Client: This site on a VapC family toxin, from a type II toxin-antitoxin system of Synechococcus elongatus, mixes greasy side chains with acids, bases and exposed backbone. A binder must cover the former while replacing the water around the rest.

The target is: MIQLLIDTHILVWYLQADHHLDAKTAELLEDTRYDLNVSIVSIWEMAIKSGLGKLSLTIEFKDLKDLLGRLSIAVLPVEFEDIHEYLNLPFFNDHRDPFDRMLIAQSMRRSLRIVSNDSSFDLYNVDRIWI

The starting antibody Fv is: VH: EVQLQQSGAELVKPGASVKLSCKASGYVTFRASYHWVKQRPGRGLEWIGRISTVFGLTKYNLKFKSKATLTVDKPSSTAYMQLSSLTSEDSAVYYCARREKKNRQNFLYWGQGTTLTVSS VL: QAVVTQESALTTSPGETVTLTCRSSTGAIGVGDFPNWVQEKPRHLFTGLIGGTSNRIPGVPARFSGSLIGNKAALTITGAQTEDEAIYFCALDDGSDWVFGGGTKLTVL

A model of the two together, with the target as the first chain:
Amino acid sequence: MIQLLIDTHILVWYLQADHHLDAKTAELLEDTRYDLNVSIVSIWEMAIKSGLGKLSLTIEFKDLKDLLGRLSIAVLPVEFEDIHEYLNLPFFNDHRDPFDRMLIAQSMRRSLRIVSNDSSFDLYNVDRIWI
Amino acid sequence: EVQLQQSGAELVKPGASVKLSCKASGYVTFRASYHWVKQRPGRGLEWIGRISTVFGLTKYNLKFKSKATLTVDKPSSTAYMQLSSLTSEDSAVYYCARREKKNRQNFLYWGQGTTLTVSS
Amino acid sequence: QAVVTQESALTTSPGETVTLTCRSSTGAIGVGDFPNWVQEKPRHLFTGLIGGTSNRIPGVPARFSGSLIGNKAALTITGAQTEDEAIYFCALDDGSDWVFGGGTKLTVL
């Protein structure tokens, strides 16, 4: 079973049925043959951005856990081994975001394919899907 | 736990259109797809198409692309199939099936079927 | 395009093990073809049994198991019961169309 890791802004578009998510990526995420995962750090990033007024969610944040469950999206905890992989990631001048770096670490450590339109992920040994 | 209730039998004239429904009840997930299947005696089962529940994305069997139109109403958990320009070849039992994923397992639920009779 | 072929009929007895098979005209059936099995009983009672190779749907009796055997998908009923008399359809779903087999009529005497 192919397991996908969804980056933060792709998750937001999917949760809100936002048409900025292109049809092929939406088709991929709605395909029940794939296991969908999101990192707990993406949930944390959403909370930070919402608190700063930089993200407008159409749902109440308190309802997010139930919505993820009803979409069959698993929330991955940060494990010590993910942090160890994170520590070993090289720095590139344009890629220092700790949330993105944790997604990369979890993708590599857990052998997940990452769904993201951010090509900077290609600097790392990750399997990125953007259709 | 999920049950699918399809609309009742239909008797219609050639050339008319009909809209069949399939309502899901119980604890339904939102990441699912509805499939529609045609059954005629001696003809086996034919897949008509599918529709996803979050974005309403459709895929049709080419044989049915000009015959069937699939829609979904997310708030009521109801899928619809409209069949147009009915002929006697459209007389059949039509099933909806719902595929959903819960706890990383796939579930496949079937409705009871709707008998459509196209009679002159 | 693909043609899915099943045995037209099989006969078994209560307590026996019977295996129904499903073959594709386009080649060996793999996990990626998402072979699934559905049971049809009288009055159009359809029940999903196997949702992709070996994944038994919750509530389906444990005597039903799915597998890949050689180039085919298989449904095995271990210790068949009289209520297992039904038509069994195999379907393939590789992310495109569902393709159904012709169905196997299982008689339990």

Consultant: Every structure and outcome here is computed, and none is measured. H: and L: mark the binder's heavy and light chains, each numbered sequentially; target residues have no prefix.

Client: Take H:glycine 56 to threonine and H:leucine 57 to isoleucine. The glycine grazes Glu30, and the leucine rests on Ala26 and Glu27. Would the complex be more or less stable?

Consultant: About equally stable, by prediction, so the starting design remains the current lead. Both replacements make the old contacts, apparently adding nothing.

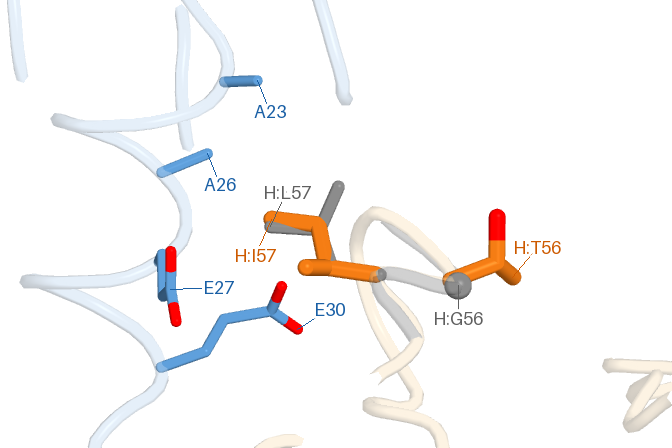
H:leucine 57 to isoleucine and H:glycine 56 to threonine, old side chains in gray and new in orange, with target Ala26, Glu27 and Glu30 in blue. The close-ups each come from a single predicted structure, whose polar contacts are dashed; only those that persist from model to model count as bonds in the text.

Client: Is H:threonine 29 to methionine with H:threonine 53 to lysine worth synthesizing for tighter binding? H:Thr29 skims Arg70, and the H:Thr53 backbone hydrogen-bonds to Glu30.

Consultant: Probably not; predicted binding looks unchanged, and neither is kept. Methionine settles against Arg70 and lysine retains the backbone bond, but H:Lys101 loses one to Ser72, perhaps offsetting any gain.

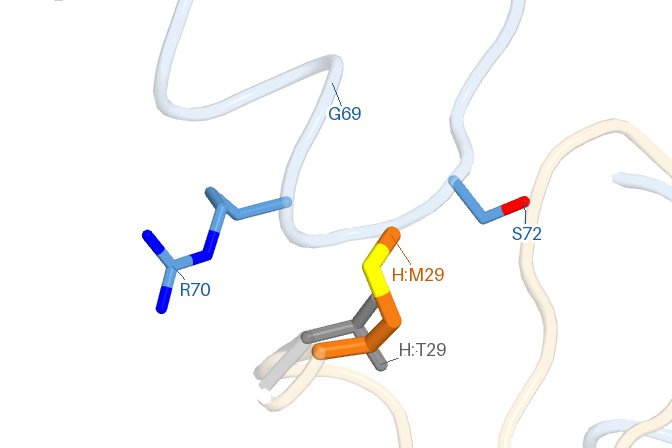
H:threonine 29 to methionine, beside Arg70 and Ser72.

Client: Consider H:valine 54 to tyrosine and L:glycine 95 to proline. Valine touches Tyr14 and Glu30, and glycine brushes Arg33. True or false: this design binds less tightly than the current lead.

Consultant: False; it is predicted to bind more tightly and becomes the current lead. Tyrosine spans Tyr14 and Leu71 and hydrogen-bonds to the Leu15 backbone, while proline's backbone bonds to Arg33. The ring plausibly buries more hydrophobic surface, though either mutation could contribute.

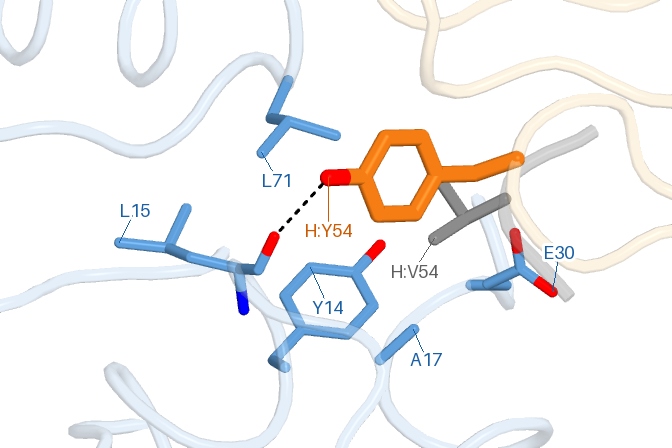
H:valine 54 to tyrosine, among Tyr14, Leu15, Glu30 and Leu71.

Client: Could H:arginine 31 to proline with H:asparagine 106 to threonine cost some grip? The arginine bonds to the backbones of Leu29, Asp31 and Tyr34, and the asparagine to Thr32.

Consultant: Yes, the predicted grip loosens greatly, and the pair is dropped. No reliable bound arrangement emerges, so the new contacts are unknown. Proline cannot donate arginine's hydrogen bonds and may distort the loop, although the threonine may also matter.

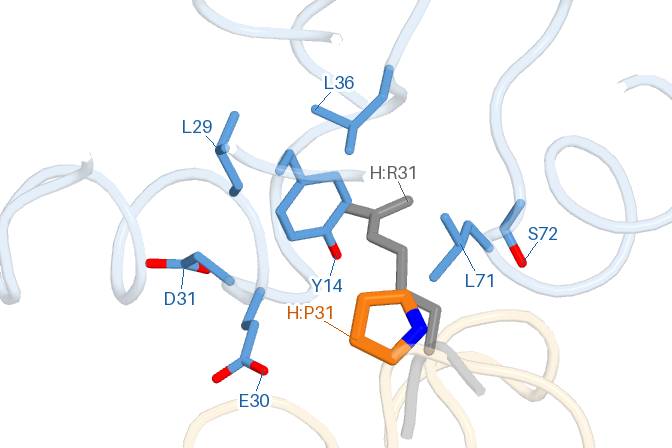
H:arginine 31 to proline, with Leu29, Asp31, Leu36 and Leu71.

Client: Does H:serine 52 to aspartate with L:phenylalanine 34 to glutamate give better affinity? Serine hydrogen-bonds to Glu30, and phenylalanine lies against Arg33.

Consultant: No, much poorer predicted affinity, so the current lead stands. Glutamate still touches Arg33, but aspartate puts a negative charge beside Glu30, and two bonds to Thr32 disappear. Trading a hydrogen bond for repulsion is a likely contributor.

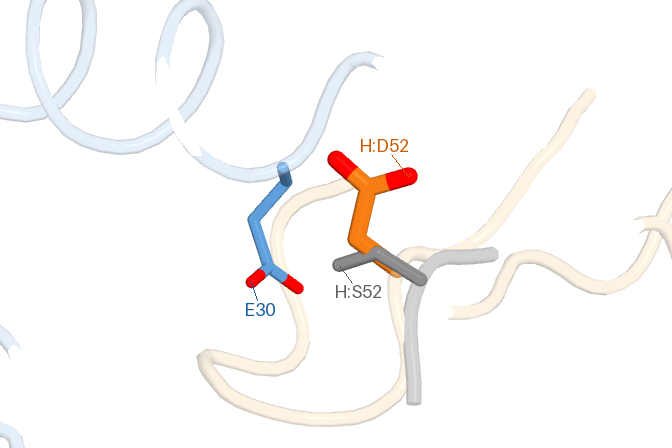
H:serine 52 to aspartate, next to Glu30.

Client: Take H:tyrosine 54 to tryptophan and L:glycine 32 to aspartate. Tyrosine contacts Tyr14, Leu71 and the Leu15 backbone; glycine hardly reaches Arg33. Does this design bind more tightly?

Consultant: Yes, more tightly in the model, and it becomes the current lead. Tryptophan nestles against Tyr14, Leu15, Leu67 and Leu71 and bonds to the Tyr14 backbone. Aspartate still hardly reaches Arg33, so fuller hydrophobic packing seems the likelier cause, though charge attraction could help.

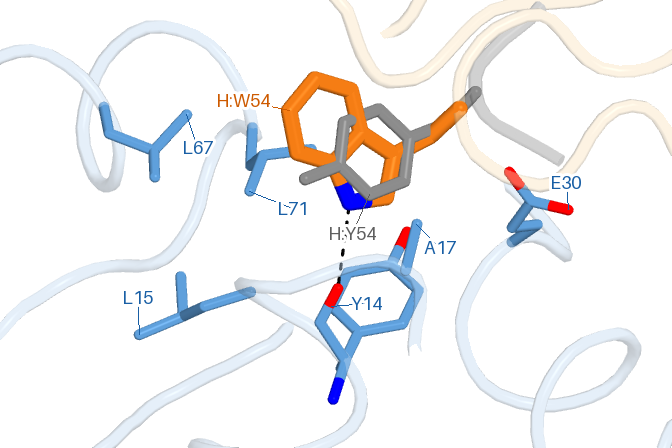
H:tyrosine 54 to tryptophan, among Tyr14, Leu15, Leu67 and Leu71.

Client: Suppose H:valine 28 to phenylalanine and H:tryptophan 54 to serine go in. Valine's backbone bonds to Arg70, and tryptophan covers that hydrophobic patch. Is the complex more or less stable?

Consultant: Far less stable, as computed, so neither stays. Phenylalanine preserves the backbone bond. Serine hydrogen-bonds to Glu30 but gives up all the ring's packing, which one polar contact probably cannot replace.

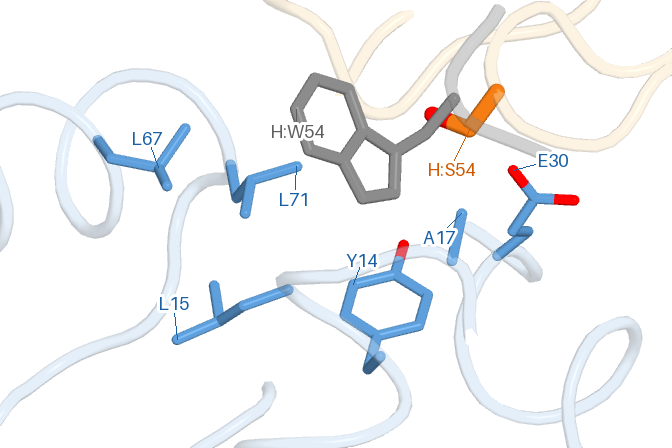
H:tryptophan 54 to serine, with Tyr14, Glu30, Leu67 and Leu71.

Client: Is H:lysine 101 to glutamate with L:tryptophan 98 to methionine worth synthesizing? Lysine forms a salt bridge with Asp35 and bonds to the Thr32 and Tyr34 backbones. The tryptophan has no lasting target contact.

Consultant: Yes, likely worth it; predicted binding improves, making this the current lead. Glutamate keeps contact with Ser72 but sits near the like-charged Asp35, and methionine makes no lasting contact, so the local contacts do not explain the gain. Elsewhere, H:Arg104 bonds to the Leu36 backbone, H:Tyr27 meets Arg70 and L:Asp32 meets Arg33, although H:Asn106 loses its bonds to Thr32. The loops may be settling differently.

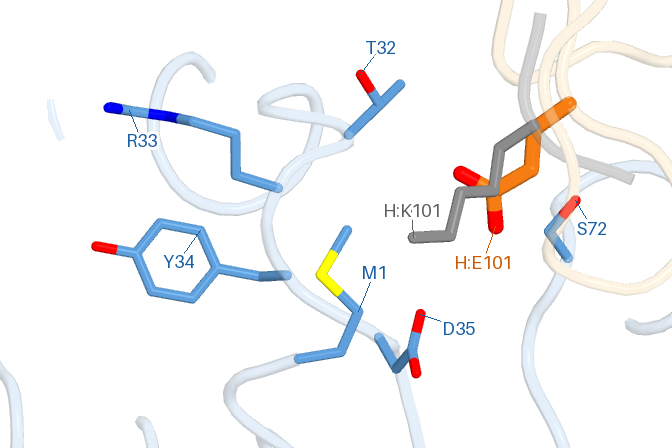
H:lysine 101 to glutamate, near Thr32, Tyr34, Asp35 and Ser72.

Client: Consider H:arginine 99 to glutamine and H:glutamate 101 to tyrosine. Arginine bonds to Thr32, and glutamate rests on Ser72. True or false: this binds less tightly than the current lead.

Consultant: True, by prediction, and it is set aside. Tyrosine bonds to Asp35, but glutamine only grazes Thr32 and H:Arg104 loses its Leu36 bond. Those losses may outweigh the new contact.

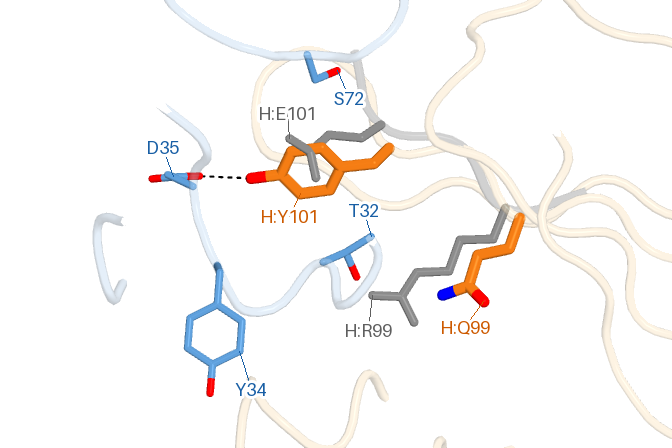
H:glutamate 101 to tyrosine and H:arginine 99 to glutamine, near Thr32, Asp35 and Ser72.

Client: Could H:phenylalanine 30 to leucine with H:tryptophan 54 to tyrosine cost some grip? Both existing rings touch Leu67 and Leu71, with phenylalanine also on Arg70 and tryptophan on Tyr14 and Ala17.

Consultant: Yes, the modelled grip loosens sharply, so the current lead holds. Both replacements reach Leu71, but neither reaches Leu67. Shrinking both side chains probably leaves the patch underfilled.

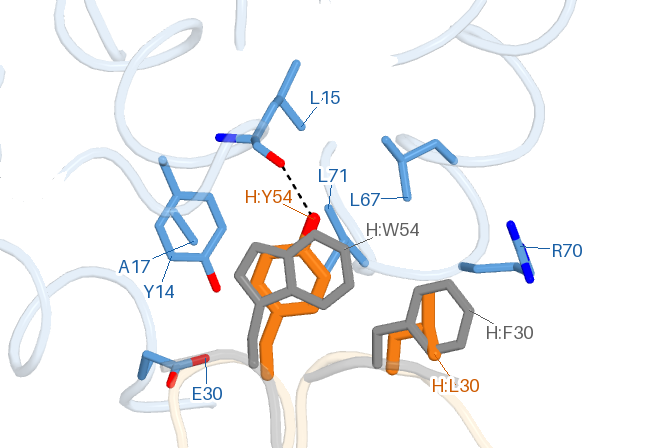
H:tryptophan 54 to tyrosine and H:phenylalanine 30 to leucine, with Tyr14, Leu67, Arg70 and Leu71.

Client: Does H:valine 28 to proline with H:glutamate 101 to lysine give better affinity? Through their backbones, valine bonds to Arg70 and glutamate to Ser72.

Consultant: No, poorer predicted affinity, and neither is adopted. Proline keeps the Arg70 bond and lysine restores the Asp35 salt bridge. However, H:Arg104 lets go of Leu36, H:Arg99 loses its Thr32 bond and L:Asp32 slips off Arg33, which may cost more than the bridge returns.

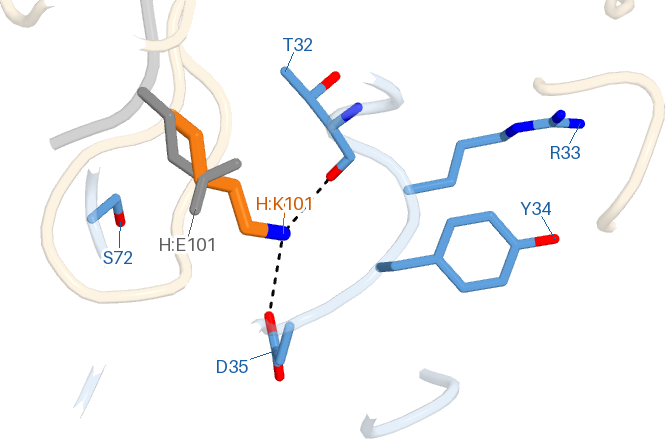
H:glutamate 101 to lysine, beside Thr32, Asp35 and Ser72.

Client: Take H:tryptophan 54 to tyrosine and L:aspartate 33 to glutamine. Tryptophan touches Tyr14, Ala17, Leu67 and Leu71; the aspartate has no regular partner on the target. Does this bind more tightly?

Consultant: No, less tightly in the prediction, so the current lead stays. Tyrosine bonds to the Tyr14 and Leu15 backbones but misses Leu67. With glutamine also out of steady contact, this suggests that hydrophobic reach matters more here than an extra hydrogen bond.

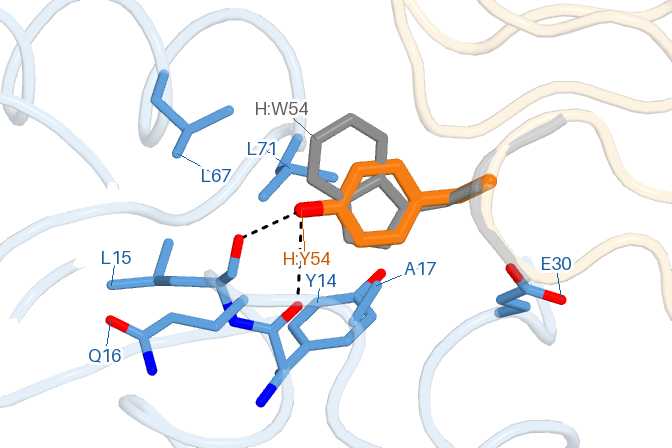
H:tryptophan 54 to tyrosine, among Tyr14, Leu15, Leu67 and Leu71.

Client: Suppose H:tryptophan 54 to isoleucine and L:proline 95 to serine go in. Tryptophan occupies the same patch, and proline leans on Arg33. More or less stable?

Consultant: Much less stable, the model indicates, and both are discarded. Isoleucine touches Tyr14, Ala17, Glu30 and Leu71 but lacks Leu67 and the Tyr14 backbone bond, while serine merely skims Asp31 and Arg33. Greasiness without a large ring seems insufficient, though losing proline may add to the cost.

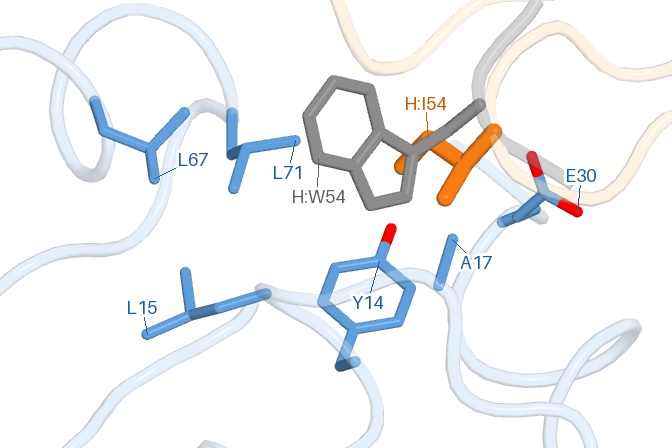
H:tryptophan 54 to isoleucine, with Tyr14, Ala17, Leu67 and Leu71.

Client: Is H:phenylalanine 30 to tyrosine with L:proline 95 to arginine worth synthesizing? Phenylalanine lies across Leu67, Arg70 and Leu71, and proline against Arg33.

Consultant: Probably not; expected binding is about the same, leaving the current lead in place. Tyrosine keeps all three contacts, presumably because it offers the same ring. Arginine rests on Asp31 instead of Arg33.

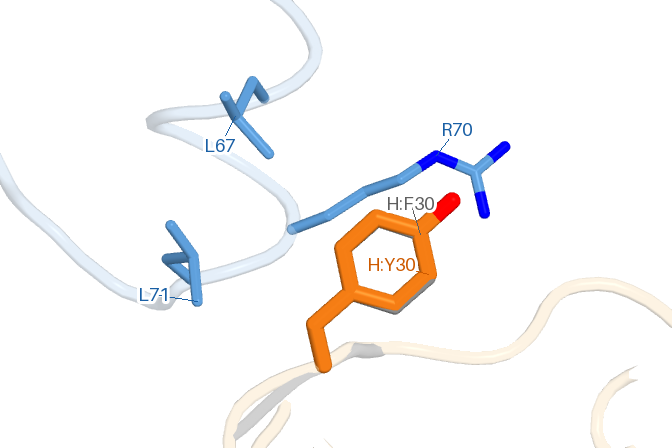
H:phenylalanine 30 to tyrosine, against Leu67, Arg70 and Leu71.

Client: Consider H:glutamate 101 to lysine and H:arginine 104 to threonine. Glutamate touches Ser72; arginine pairs with Asp35 and bonds to Asn37 and the Leu36 backbone. True or false: this binds less tightly.

Consultant: True, predicted binding weakens, so it is not carried forward. Lysine forms a salt bridge with Asp35, but threonine only touches that residue. It is probably too short to replace arginine's network.

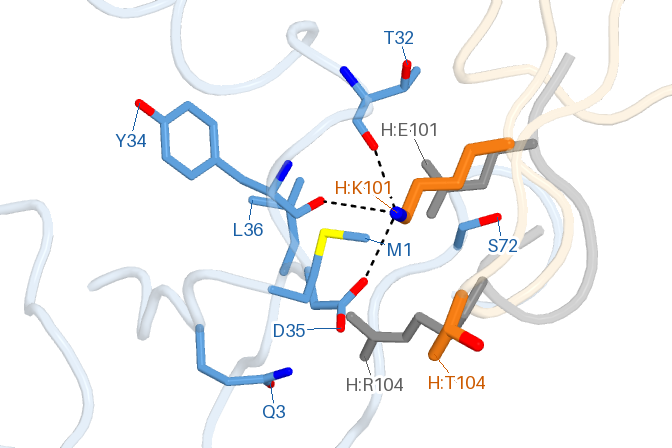
H:glutamate 101 to lysine and H:arginine 104 to threonine, near Thr32, Asp35, Leu36 and Ser72.

Client: Could H:valine 28 to leucine with H:glutamate 101 to lysine cost some grip? The existing residues make backbone bonds to Arg70 and Ser72, respectively.

Consultant: Yes, the computed grip loosens, and the current lead remains. Both bonds survive and lysine pairs with Asp35, yet H:Arg104 again loses Leu36 and L:Asp32 loses Arg33. Lysine may compete with H:Arg104 around Asp35.

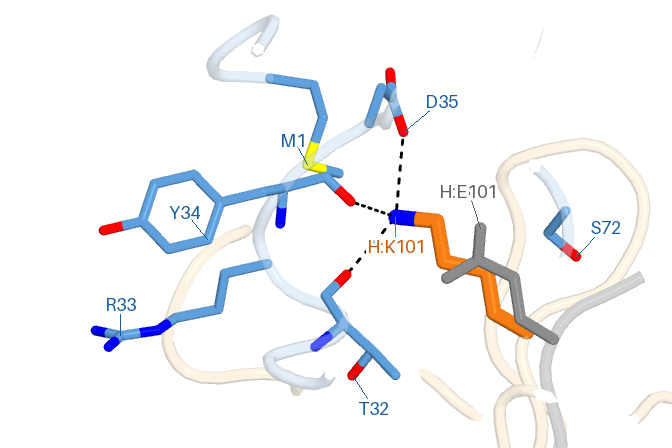
H:glutamate 101 to lysine, with Arg33, Tyr34, Asp35 and Ser72.

Client: Does H:arginine 99 to isoleucine with H:glutamate 101 to lysine give better affinity? Arginine bonds to Thr32, and glutamate sits on Ser72 near Asp35.

Consultant: No, predicted affinity is poorer, so neither is kept. Isoleucine scarcely meets Thr32, lysine bridges to Asp35, and the same Leu36 and Arg33 contacts vanish. The recurring pattern points toward lysine, although it never changes alone.

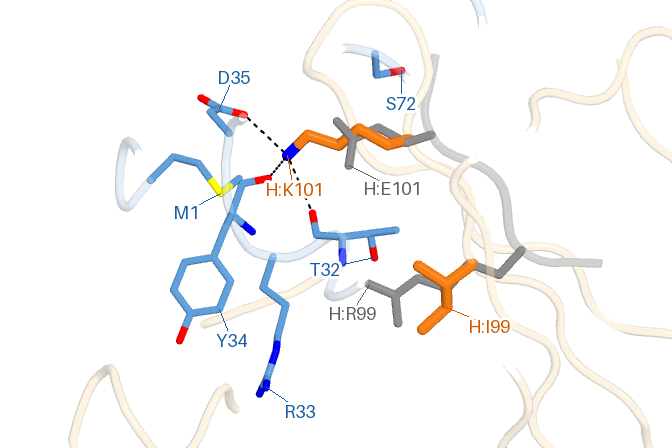
H:glutamate 101 to lysine and H:arginine 99 to isoleucine, near Thr32, Asp35 and Ser72.

Client: Which design comes out best?

Consultant: The one carrying H:valine 54 to tryptophan, H:lysine 101 to glutamate, L:glycine 32 to aspartate, L:glycine 95 to proline and L:tryptophan 98 to methionine. It is predicted to bind far better than the start, with a confidently modelled interface.

Its sequence is: VH: EVQLQQSGAELVKPGASVKLSCKASGYVTFRASYHWVKQRPGRGLEWIGRISTWFGLTKYNLKFKSKATLTVDKPSSTAYMQLSSLTSEDSAVYYCARREEKNRQNFLYWGQGTTLTVSS VL: QAVVTQESALTTSPGETVTLTCRSSTGAIGVDDFPNWVQEKPRHLFTGLIGGTSNRIPGVPARFSGSLIGNKAALTITGAQTEDEAIYFCALDDPSDMVFGGGTKLTVL

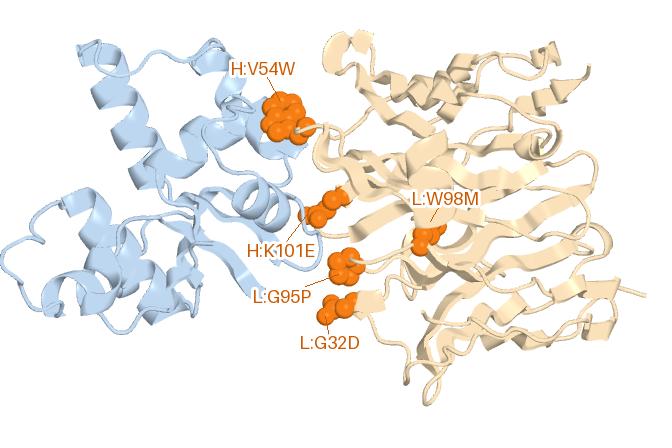
The whole final complex, target in pale blue and binder in pale orange, with side chains that differ from the start as orange spheres.

Client: What does this target want from a binder?

Consultant: The mutations come in pairs, so individual roles are inferred. The predictions favor large aromatics on the patch formed by Tyr14, Leu67 and Leu71: tryptophan at H:54, and phenylalanine or tyrosine at H:30. H:Phe55 covers the neighbouring surface, though no design varies it.

Around that patch, they favor hydrogen-bond donors: H:Arg31 for the exposed backbone, H:Ser52 for Glu30, H:Arg99 for Thr32, and H:Arg104 for Asp35, Leu36 and Asn37. L:Asp32 and L:Pro95 lie against Arg33. At H:101, designs with glutamate fare better than those with lysine or tyrosine, despite the nearby Asp35.

The predictions argue against smaller side chains at H:54, proline at H:31 and an acid at H:52, and against adding a salt bridge at the expense of the contacts around it.